A nanobody against a Rhodobacterales antibiotic biosynthesis monooxygenase

The surface we are looking at is part helix and part strand. It belongs to an antibiotic biosynthesis monooxygenase from Rhodobacterales, possibly one domain of the full protein, and it mixes nonpolar side chains with charged ones. The binder that covers it is a nanobody of 124 residues.

Here is the target: MPNVHLNGLISCKTEAEAAVLREHLPAHLSLTLAEPGCVAFSVTPEGPRGWRVAETFVDEAAFAAHQRRAAASDWGRVTAGFVRDYLITRDD

And here is the starting nanobody: EVQLVESGGGLVRAGGSLRLSCAASLRTSRFGINAMGWFRQDPGKEREFVAAIGLYYGRTSYPDSVKGRFTISKDNARNAVYLQMNNLKPEDTAVYYCAVGLSTSRTEEDYAYWGQGTQVTVSS

Predicted complex (target, then binder):
Amino acid sequence: MPNVHLNGLISCKTEAEAAVLREHLPAHLSLTLAEPGCVAFSVTPEGPRGWRVAETFVDEAAFAAHQRRAAASDWGRVTAGFVRDYLITRDD
Amino acid sequence: EVQLVESGGGLVRAGGSLRLSCAASLRTSRFGINAMGWFRQDPGKEREFVAAIGLYYGRTSYPDSVKGRFTISKDNARNAVYLQMNNLKPEDTAVYYCAVGLSTSRTEEDYAYWGQGTQVTVSS
Repeated sequence: MPNVHLNGLISCKTEAEAAVLREHLPAHLSLTLAEPGCVAFSVTPEGPRGWRVAETFVDEAAFAAHQRRAAASDWGRVTAGFVRDYLITRDD
Repeated sequence: EVQLVESGGGLVRAGGSLRLSCAASLRTSRFGINAMGWFRQDPGKEREFVAAIGLYYGRTSYPDSVKGRFTISKDNARNAVYLQMNNLKPEDTAVYYCAVGLSTSRTEEDYAYWGQGTQVTVSS
């Protein structure tokens, strides 16, 4: 089962969006790192209202479970409209 | 929560063109909806990636089999994507499916919502 990686940017259109992201990020980070099959997860500032997202999960099932939890979470609700540009890759 | 409706399929002679449309109905959260793509499938075969476009920056991806012949585009105001298919060949015959997901992935598992499909038939 190959590891699944996601890398990309979340961009906030306004300071209001950035404030929401900063408020909810610590809990999202904590919960994601506690998920079964999460190998690595980071969301770090990149530019004035951008965040670099880097994720690694052990397999497709763990990655899918993360997406379901994130979508149903407060993070998913409050950041749903934020601009995202992601790339997903898999180990050979 | 997300409904996708394809249109524009049909019968066309080899060398001809078709334009497929996919309209998305977003009734709830847009979380996880960062890209739209097209896949195609012959009966009894696995789905084949055809094209994808990022909904925010417009990054596109195509396999070699369609590159230069097919063009994906988006209309964010209508929550729609289009697939312009030129110089069609009999091997392009398939059911074409629209999908939405996290990225311009070539892997169908990265797409969460799928349309019902539209038939494209290319005759000699």

Residues are numbered sequentially along each chain, without an antibody numbering scheme. Every structure and every verdict on binding comes from computation, not measurement.

At the outset, the nanobody's CDR1 loop lies against the target's helical region and Arg84, CDR2 sits by Val83 and Asp85, and CDR3 reaches from Phe63 and Gln67 across to Arg90. Each step edits one nanobody residue and is compared with the parent, the best design so far.

We begin with Thr107 to Lys, in CDR3, and predicted binding is much weaker. The threonine rests against the target's Arg90, while the lysine variant cannot be placed reliably on the target. A likely reason is that a long, positively charged side chain is unwelcome beside an arginine. The parent stays.

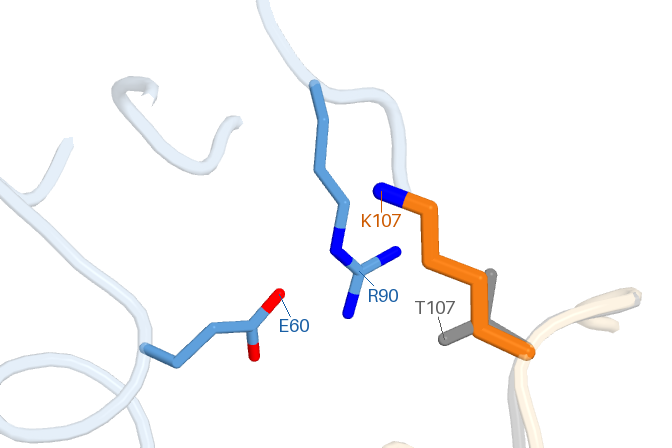
Thr107 to Lys, overlaid on the parent's pose near the target's Glu60 and Arg90, with the old side chain gray, the new one orange and target residues blue. Here and below, any dashes link polar atoms that lie close in one sampled model; the description keeps to bonds found in a majority of the models.

Next is Leu102 to Phe, also in CDR3, which reduces predicted binding. The leucine touches the target's Phe63, Gln67 and Ile88. Phenylalanine keeps the nonpolar character but is flat and rigid, and the model finds no dependable arrangement for the complex. Being hydrophobic seems not to be enough in this parent, so leucine remains.

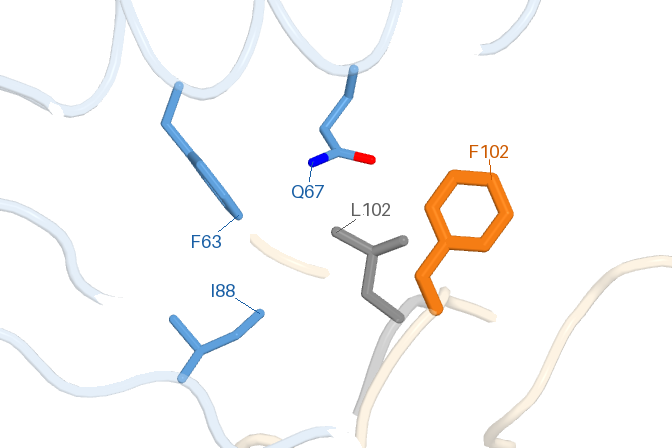
Leu102 to Phe, overlaid on the parent's pose, with the target's Phe63, Gln67 and Ile88.

In CDR1, Phe31 to Pro gives weaker predicted binding. The phenylalanine lies across the target's Ala70, Ala71, Trp75, Gly76, Ala80 and Arg84, where small side chains leave room for a broad ring. Proline offers far less surface and restricts the backbone, either of which could explain why its position on the target becomes uncertain.

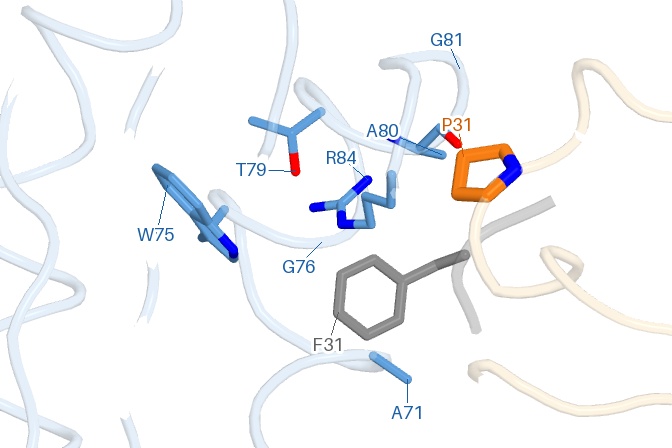
Phe31 to Pro, overlaid on the parent's pose, with target residues including Ala71, Trp75, Ala80 and Arg84.

With Phe31 to His, predicted binding is again reduced, and no trustworthy complex emerges. Histidine retains a flat ring, but a smaller and more polar one, which probably suits the alanines and tryptophan of this patch less well. We keep the phenylalanine.

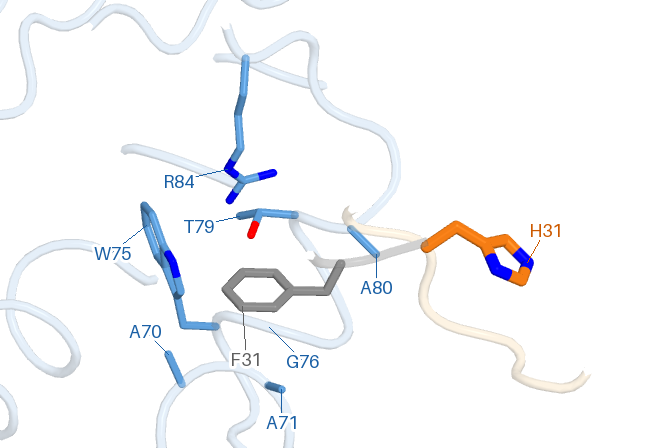
Phe31 to His, overlaid on the parent's pose, with target residues including Ala70, Ala71, Trp75 and Ala80.

Asn34 to Gln, further along CDR1, makes predicted binding far weaker. The asparagine sits against the target's Arg84, and the glutamine variant has no clear binding mode. The two residues carry the same amide and differ by one methylene, which suggests that reach matters a great deal here. The edit is dropped.

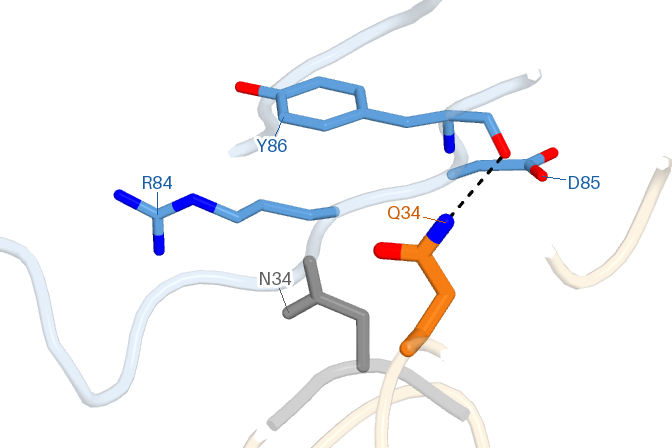
Asn34 to Gln, with the target's Arg84, Asp85 and Tyr86.

Over in CDR2, the edit is Tyr57 to Leu, and predicted binding is reduced. Tyrosine lies against both the nonpolar Val83 and the charged Asp85 of the target. Leucine has no polar group to offer such mixed surroundings, which may be why the model cannot settle on a placement. Tyrosine stays.

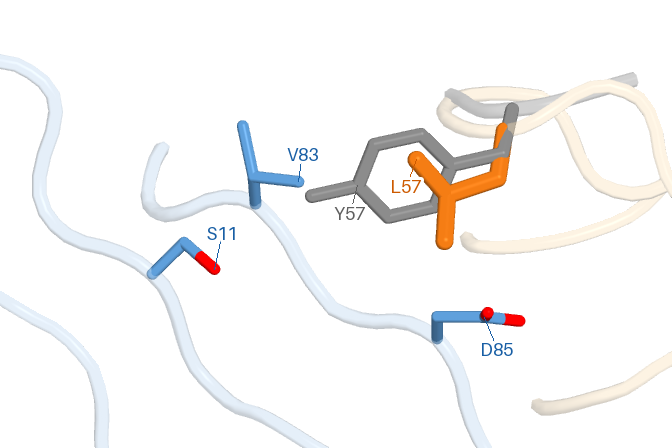
Tyr57 to Leu, with the target's Ser11, Val83 and Asp85.

Back in CDR3, Leu102 to Lys greatly reduces predicted binding. Leucine's contacts with the target's Phe63, Gln67 and Ile88 give way to a complex too uncertain to read. Tucking a charge among largely nonpolar neighbors usually carries a cost in lost hydration, and that is a plausible cause here.

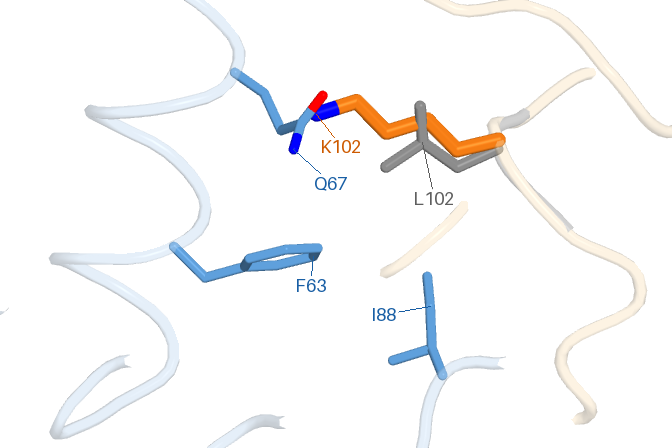
Lys in place of Leu102, overlaid on the parent's pose, with the target's Phe63, Gln67 and Ile88.

For Phe31 to Ile, in CDR1, predicted binding is weaker, with no reliable placement. Isoleucine is hydrophobic, but its compact, branched shape may not spread over the target's helical patch as the ring does. Taken with proline and histidine, this suggests that the patch prefers something both broad and nonpolar.

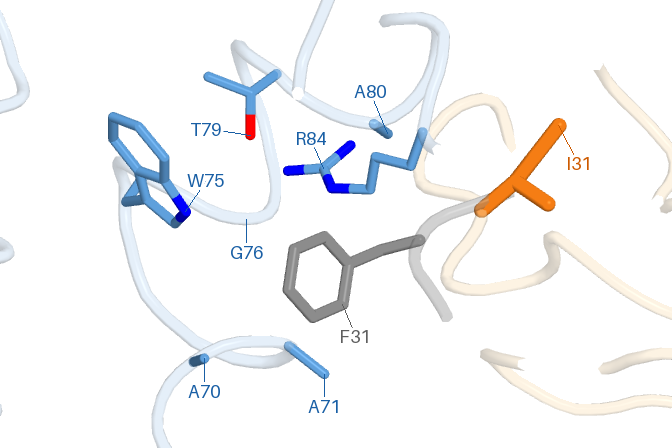
Phe31 to Ile, overlaid on the parent's pose, with target residues including Ala71, Trp75, Gly76 and Ala80.

Asn34 to Asp, in the same loop, brings a large reduction in predicted binding. On paper, an acid beside the target's Arg84 looks attractive, yet the variant yields no convincing complex. Aspartate keeps asparagine's size but gains a charge and loses a hydrogen bond donor. Together with the glutamine result, this points to a need for a short, neutral amide, and the parent stands.

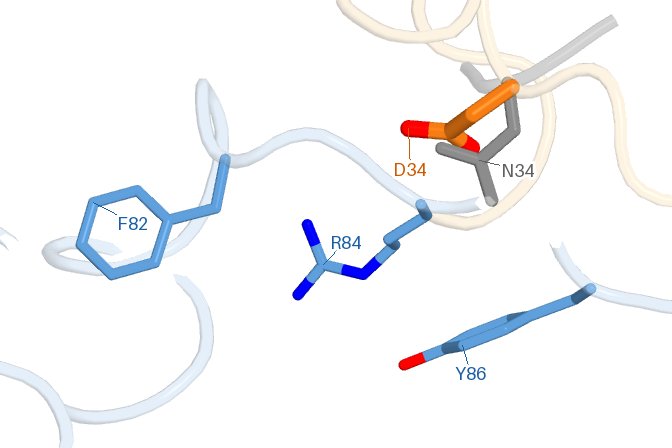
Asn34 to Asp, with the target's Phe82, Arg84 and Tyr86.

Now take Arg59 to Pro, in CDR2, for which predicted binding is weaker. The arginine only grazes the target's Asp85 in this parent, so direct contact hardly explains why the variant's placement is in doubt. Losing a positive charge near the aspartate, or distorting the backbone with proline, could be responsible. Arginine is retained.

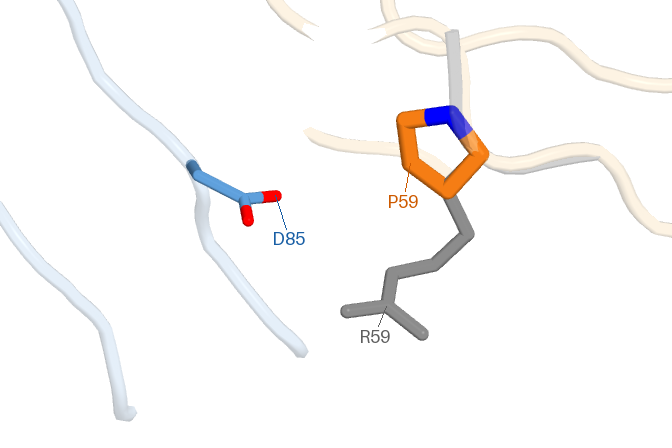
Arg59 to Pro, overlaid on the parent's pose, with the target's Asp85.

Tyr57 to Arg, also in CDR2, leaves predicted binding essentially unchanged. Where tyrosine lay against the target's Val83 and Asp85, arginine only brushes Leu9 and Asp85. The ring therefore seems dispensable, and a polar end may be what leucine lacked. With no gain, the parent keeps its tyrosine.

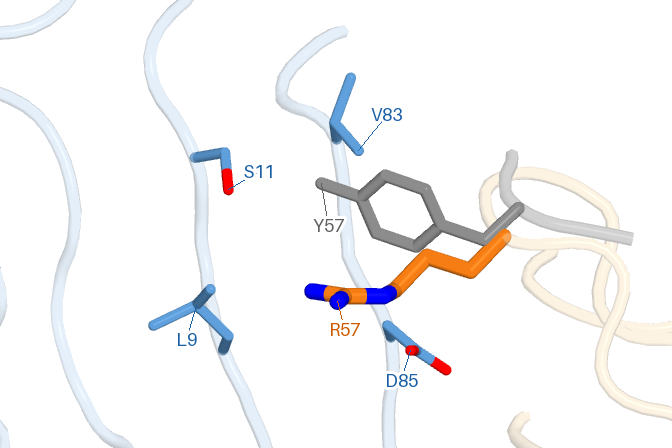
Tyr57 to Arg, with the target's Leu9, Ser11, Val83 and Asp85.

Next door, with Tyr56 to Leu, predicted binding is much reduced. This tyrosine leans on the target's Val83, which leucine ought to suit chemically, but the variant cannot be positioned with any certainty. The contact alone does not explain so large a loss; the ring might also support the shape of CDR2. We keep Tyr56.

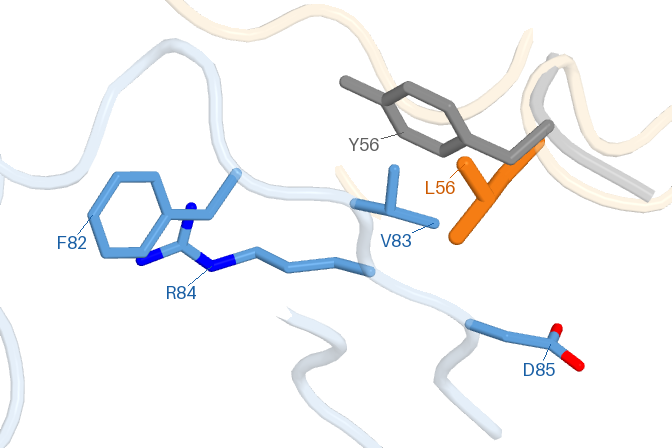
Tyr56 to Leu, overlaid on the parent's pose, with the target's Phe82, Val83, Arg84 and Asp85.

Ser103 to Ala, in CDR3, makes predicted binding much stronger. Serine touches the target's Tyr86 and Ile88, and alanine keeps these while adding Leu87. The neighbors adjust too. The nanobody's Thr104 gains hydrogen bonds to the backbone of Tyr86, including a backbone-to-backbone one, and Leu102 leaves Phe63, Gln67 and Ile88 for Tyr86. Removing a hydroxyl from a snug, nonpolar spot appears to let the loop settle along the target's strand. This variant becomes the parent.

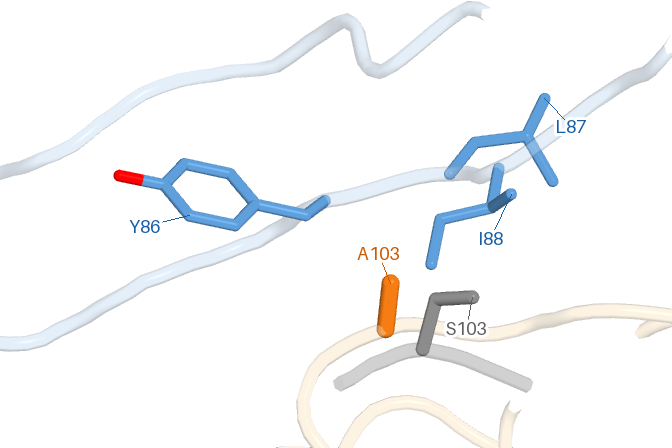
Ser103 to Ala, with the target's Tyr86, Leu87 and Ile88.

One residue along, we have Thr104 to Ile, and predicted binding is improved. Threonine pairs its backbone with the target's Tyr86 and Ile88, and makes a further hydrogen bond to the Tyr86 backbone. Isoleucine gives up that extra bond, preserves the pairing and packs against Leu87. Both residues are beta-branched and suit a strand, so the added nonpolar contact probably helps. The nanobody's Arg59 also gains a hydrogen bond to the backbone of Asp85. Ile104 joins Ala103 in the parent.

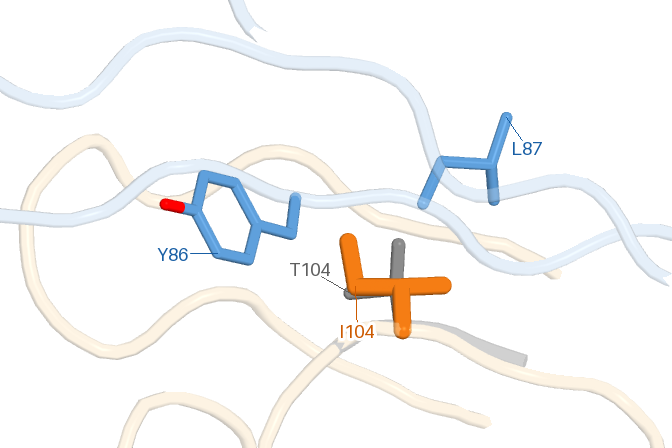
Thr104 to Ile, with the target's Tyr86 and Leu87.

With Arg59 to Ile, in CDR2, predicted binding is far weaker. By now the arginine forms a salt bridge with the target's Asp85 as well as the hydrogen bond to its backbone. An isoleucine side chain can make neither, which likely explains the lack of a well-defined complex. Arginine stays.

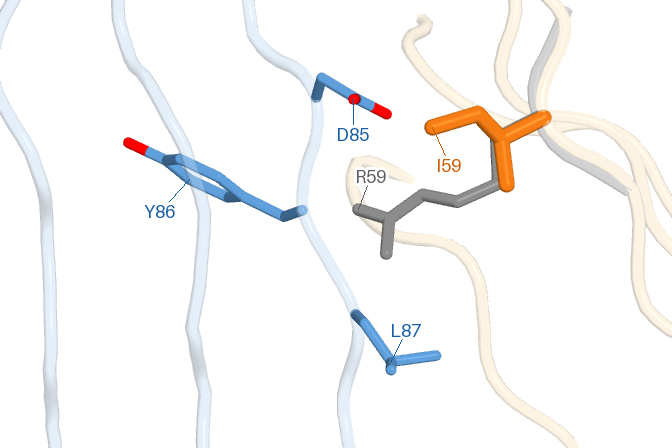
Arg59 to Ile, overlaid on the parent's pose, with the target's Asp85, Tyr86 and Leu87.

Ala103 to Val, in CDR3, sharply reduces predicted binding. Alanine nestles against the target's Tyr86, Leu87 and Ile88, whereas the valine variant finds no secure placement. Its extra methyl groups may hold the loop away from the strand. Comparing serine, alanine and valine, we infer that this spot wants a side chain both tiny and nonpolar, and alanine remains.

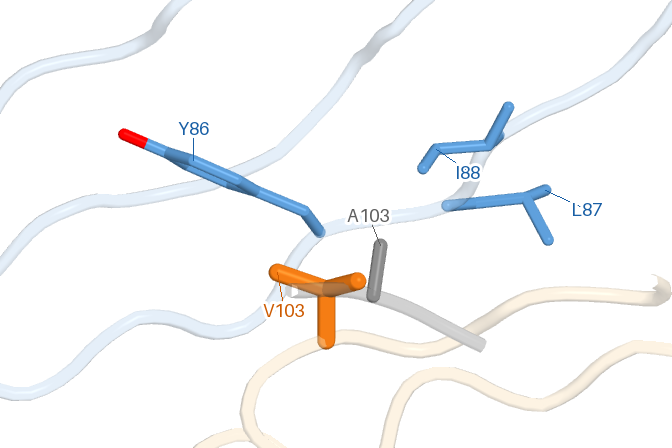
Ala103 to Val, with the target's Tyr86, Leu87 and Ile88.

Beside it, Leu102 to Tyr gives stronger predicted binding. In this parent the leucine contacts only the target's Tyr86, while tyrosine spans Leu6, Gln67, Arg84 and Tyr86. A broad ring with a polar tip plausibly suits that mixed environment. Recall that phenylalanine reduced predicted binding here, but that was before the edits at 103 and 104, so we cannot tell whether the hydroxyl or the shifted loop makes the difference. Tyr102 is carried forward.

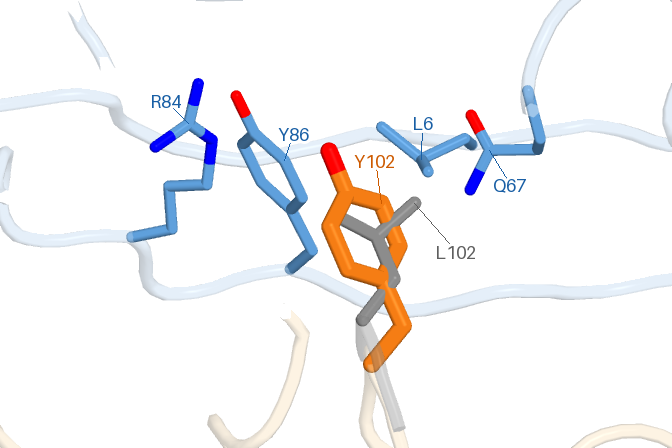
Leu102 to Tyr, with the target's Leu6, Gln67, Arg84 and Tyr86.

In CDR2, Tyr57 to Asp leaves predicted binding about the same. The tyrosine now hydrogen bonds to the target's Ser11 and lies against Val83 and Asp85. Aspartate keeps contact with Asp85 and hydrogen bonds to it through its own backbone, but brings like charges together, and the nanobody's Arg59 loses its salt bridge and hydrogen bond to Asp85. The new bond may offset those losses, though the contacts do not fully explain the tie. The parent is kept.

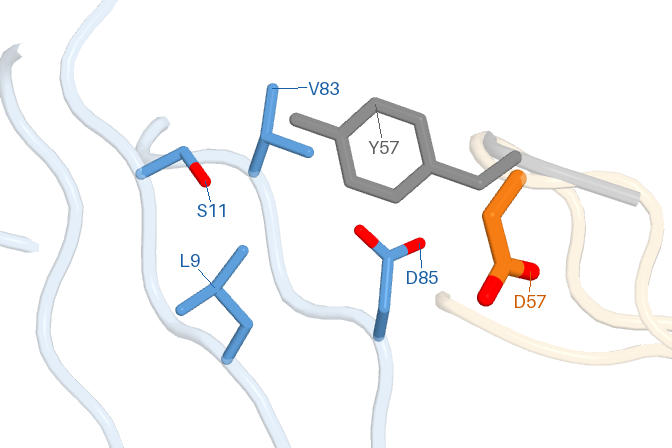
Tyr57 to Asp, with the target's Leu9, Ser11, Val83 and Asp85.

For Gly54 to Ser, in the same loop, predicted binding is effectively unchanged. Glycine scarcely reaches the target's Asp85, and serine forms a hydrogen bond with it. A new bond often does little more than replace one made with water, which may be the case here. Glycine stays.

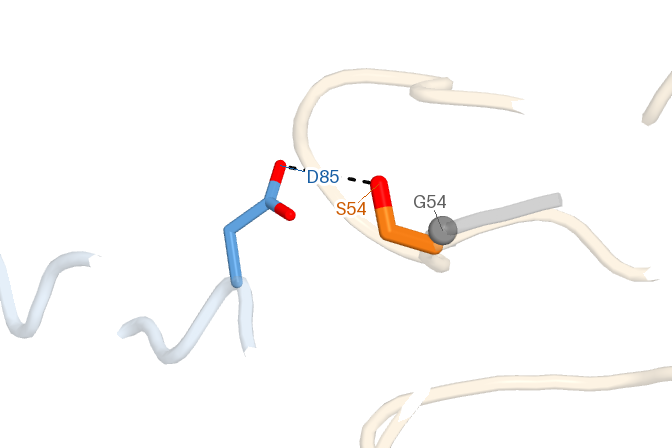
Gly54 to Ser, with the target's Asp85.

The best design overall carries three adjacent CDR3 edits: Leu102 to Tyr, Ser103 to Ala and Thr104 to Ile. Its predicted binding is much stronger than that of the starting nanobody, and its interface is modelled with confidence.

Its sequence is: EVQLVESGGGLVRAGGSLRLSCAASLRTSRFGINAMGWFRQDPGKEREFVAAIGLYYGRTSYPDSVKGRFTISKDNARNAVYLQMNNLKPEDTAVYYCAVGYAISRTEEDYAYWGQGTQVTVSS

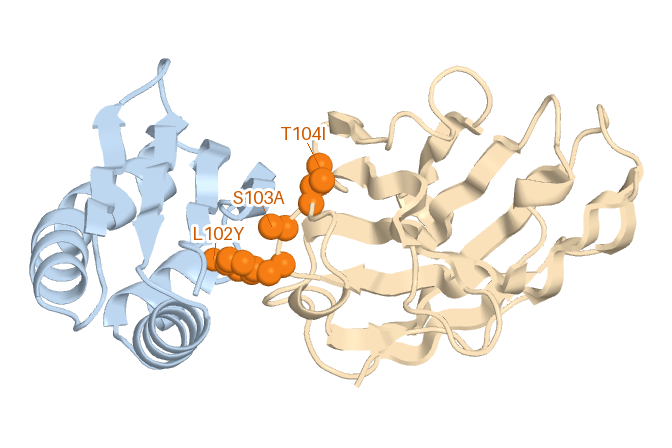
The whole final complex, with the target pale blue, the nanobody pale orange and the side chains that differ from the start as orange spheres.

So what does this target want? The predictions favor a binder that follows its strand from Val83 to Arg90, with CDR3 pairing backbone to backbone at Tyr86 and Ile88. On the nanobody, that means a tiny nonpolar residue at 103, a branched hydrophobic one at 104 to meet the target's Leu87, and, in that setting, tyrosine at 102 to reach Leu6, Gln67, Arg84 and Tyr86.

Around this core, they favor a broad nonpolar ring at 31 against the target's Ala71 and Ala80, a short neutral amide at 34 beside Arg84, tyrosine at 56 on Val83, and arginine at 59 facing Asp85. Thr107 and Asp110 meet the target's Arg90 with a hydrogen bond and a salt bridge respectively, although Asp110 is never varied and also sits near the like-charged Glu60. Position 57 tolerates polar side chains of either charge, and 54 accepts serine without benefit.

The predictions argue against lysine at 102 or 107, extra bulk at 103, extra length or an acid at 34, a smaller or more polar side chain at 31, leucine at 56 or 57, and proline or isoleucine at 59. Above all, they favor a close, largely nonpolar fit along the target's strand that leaves the backbones free to pair.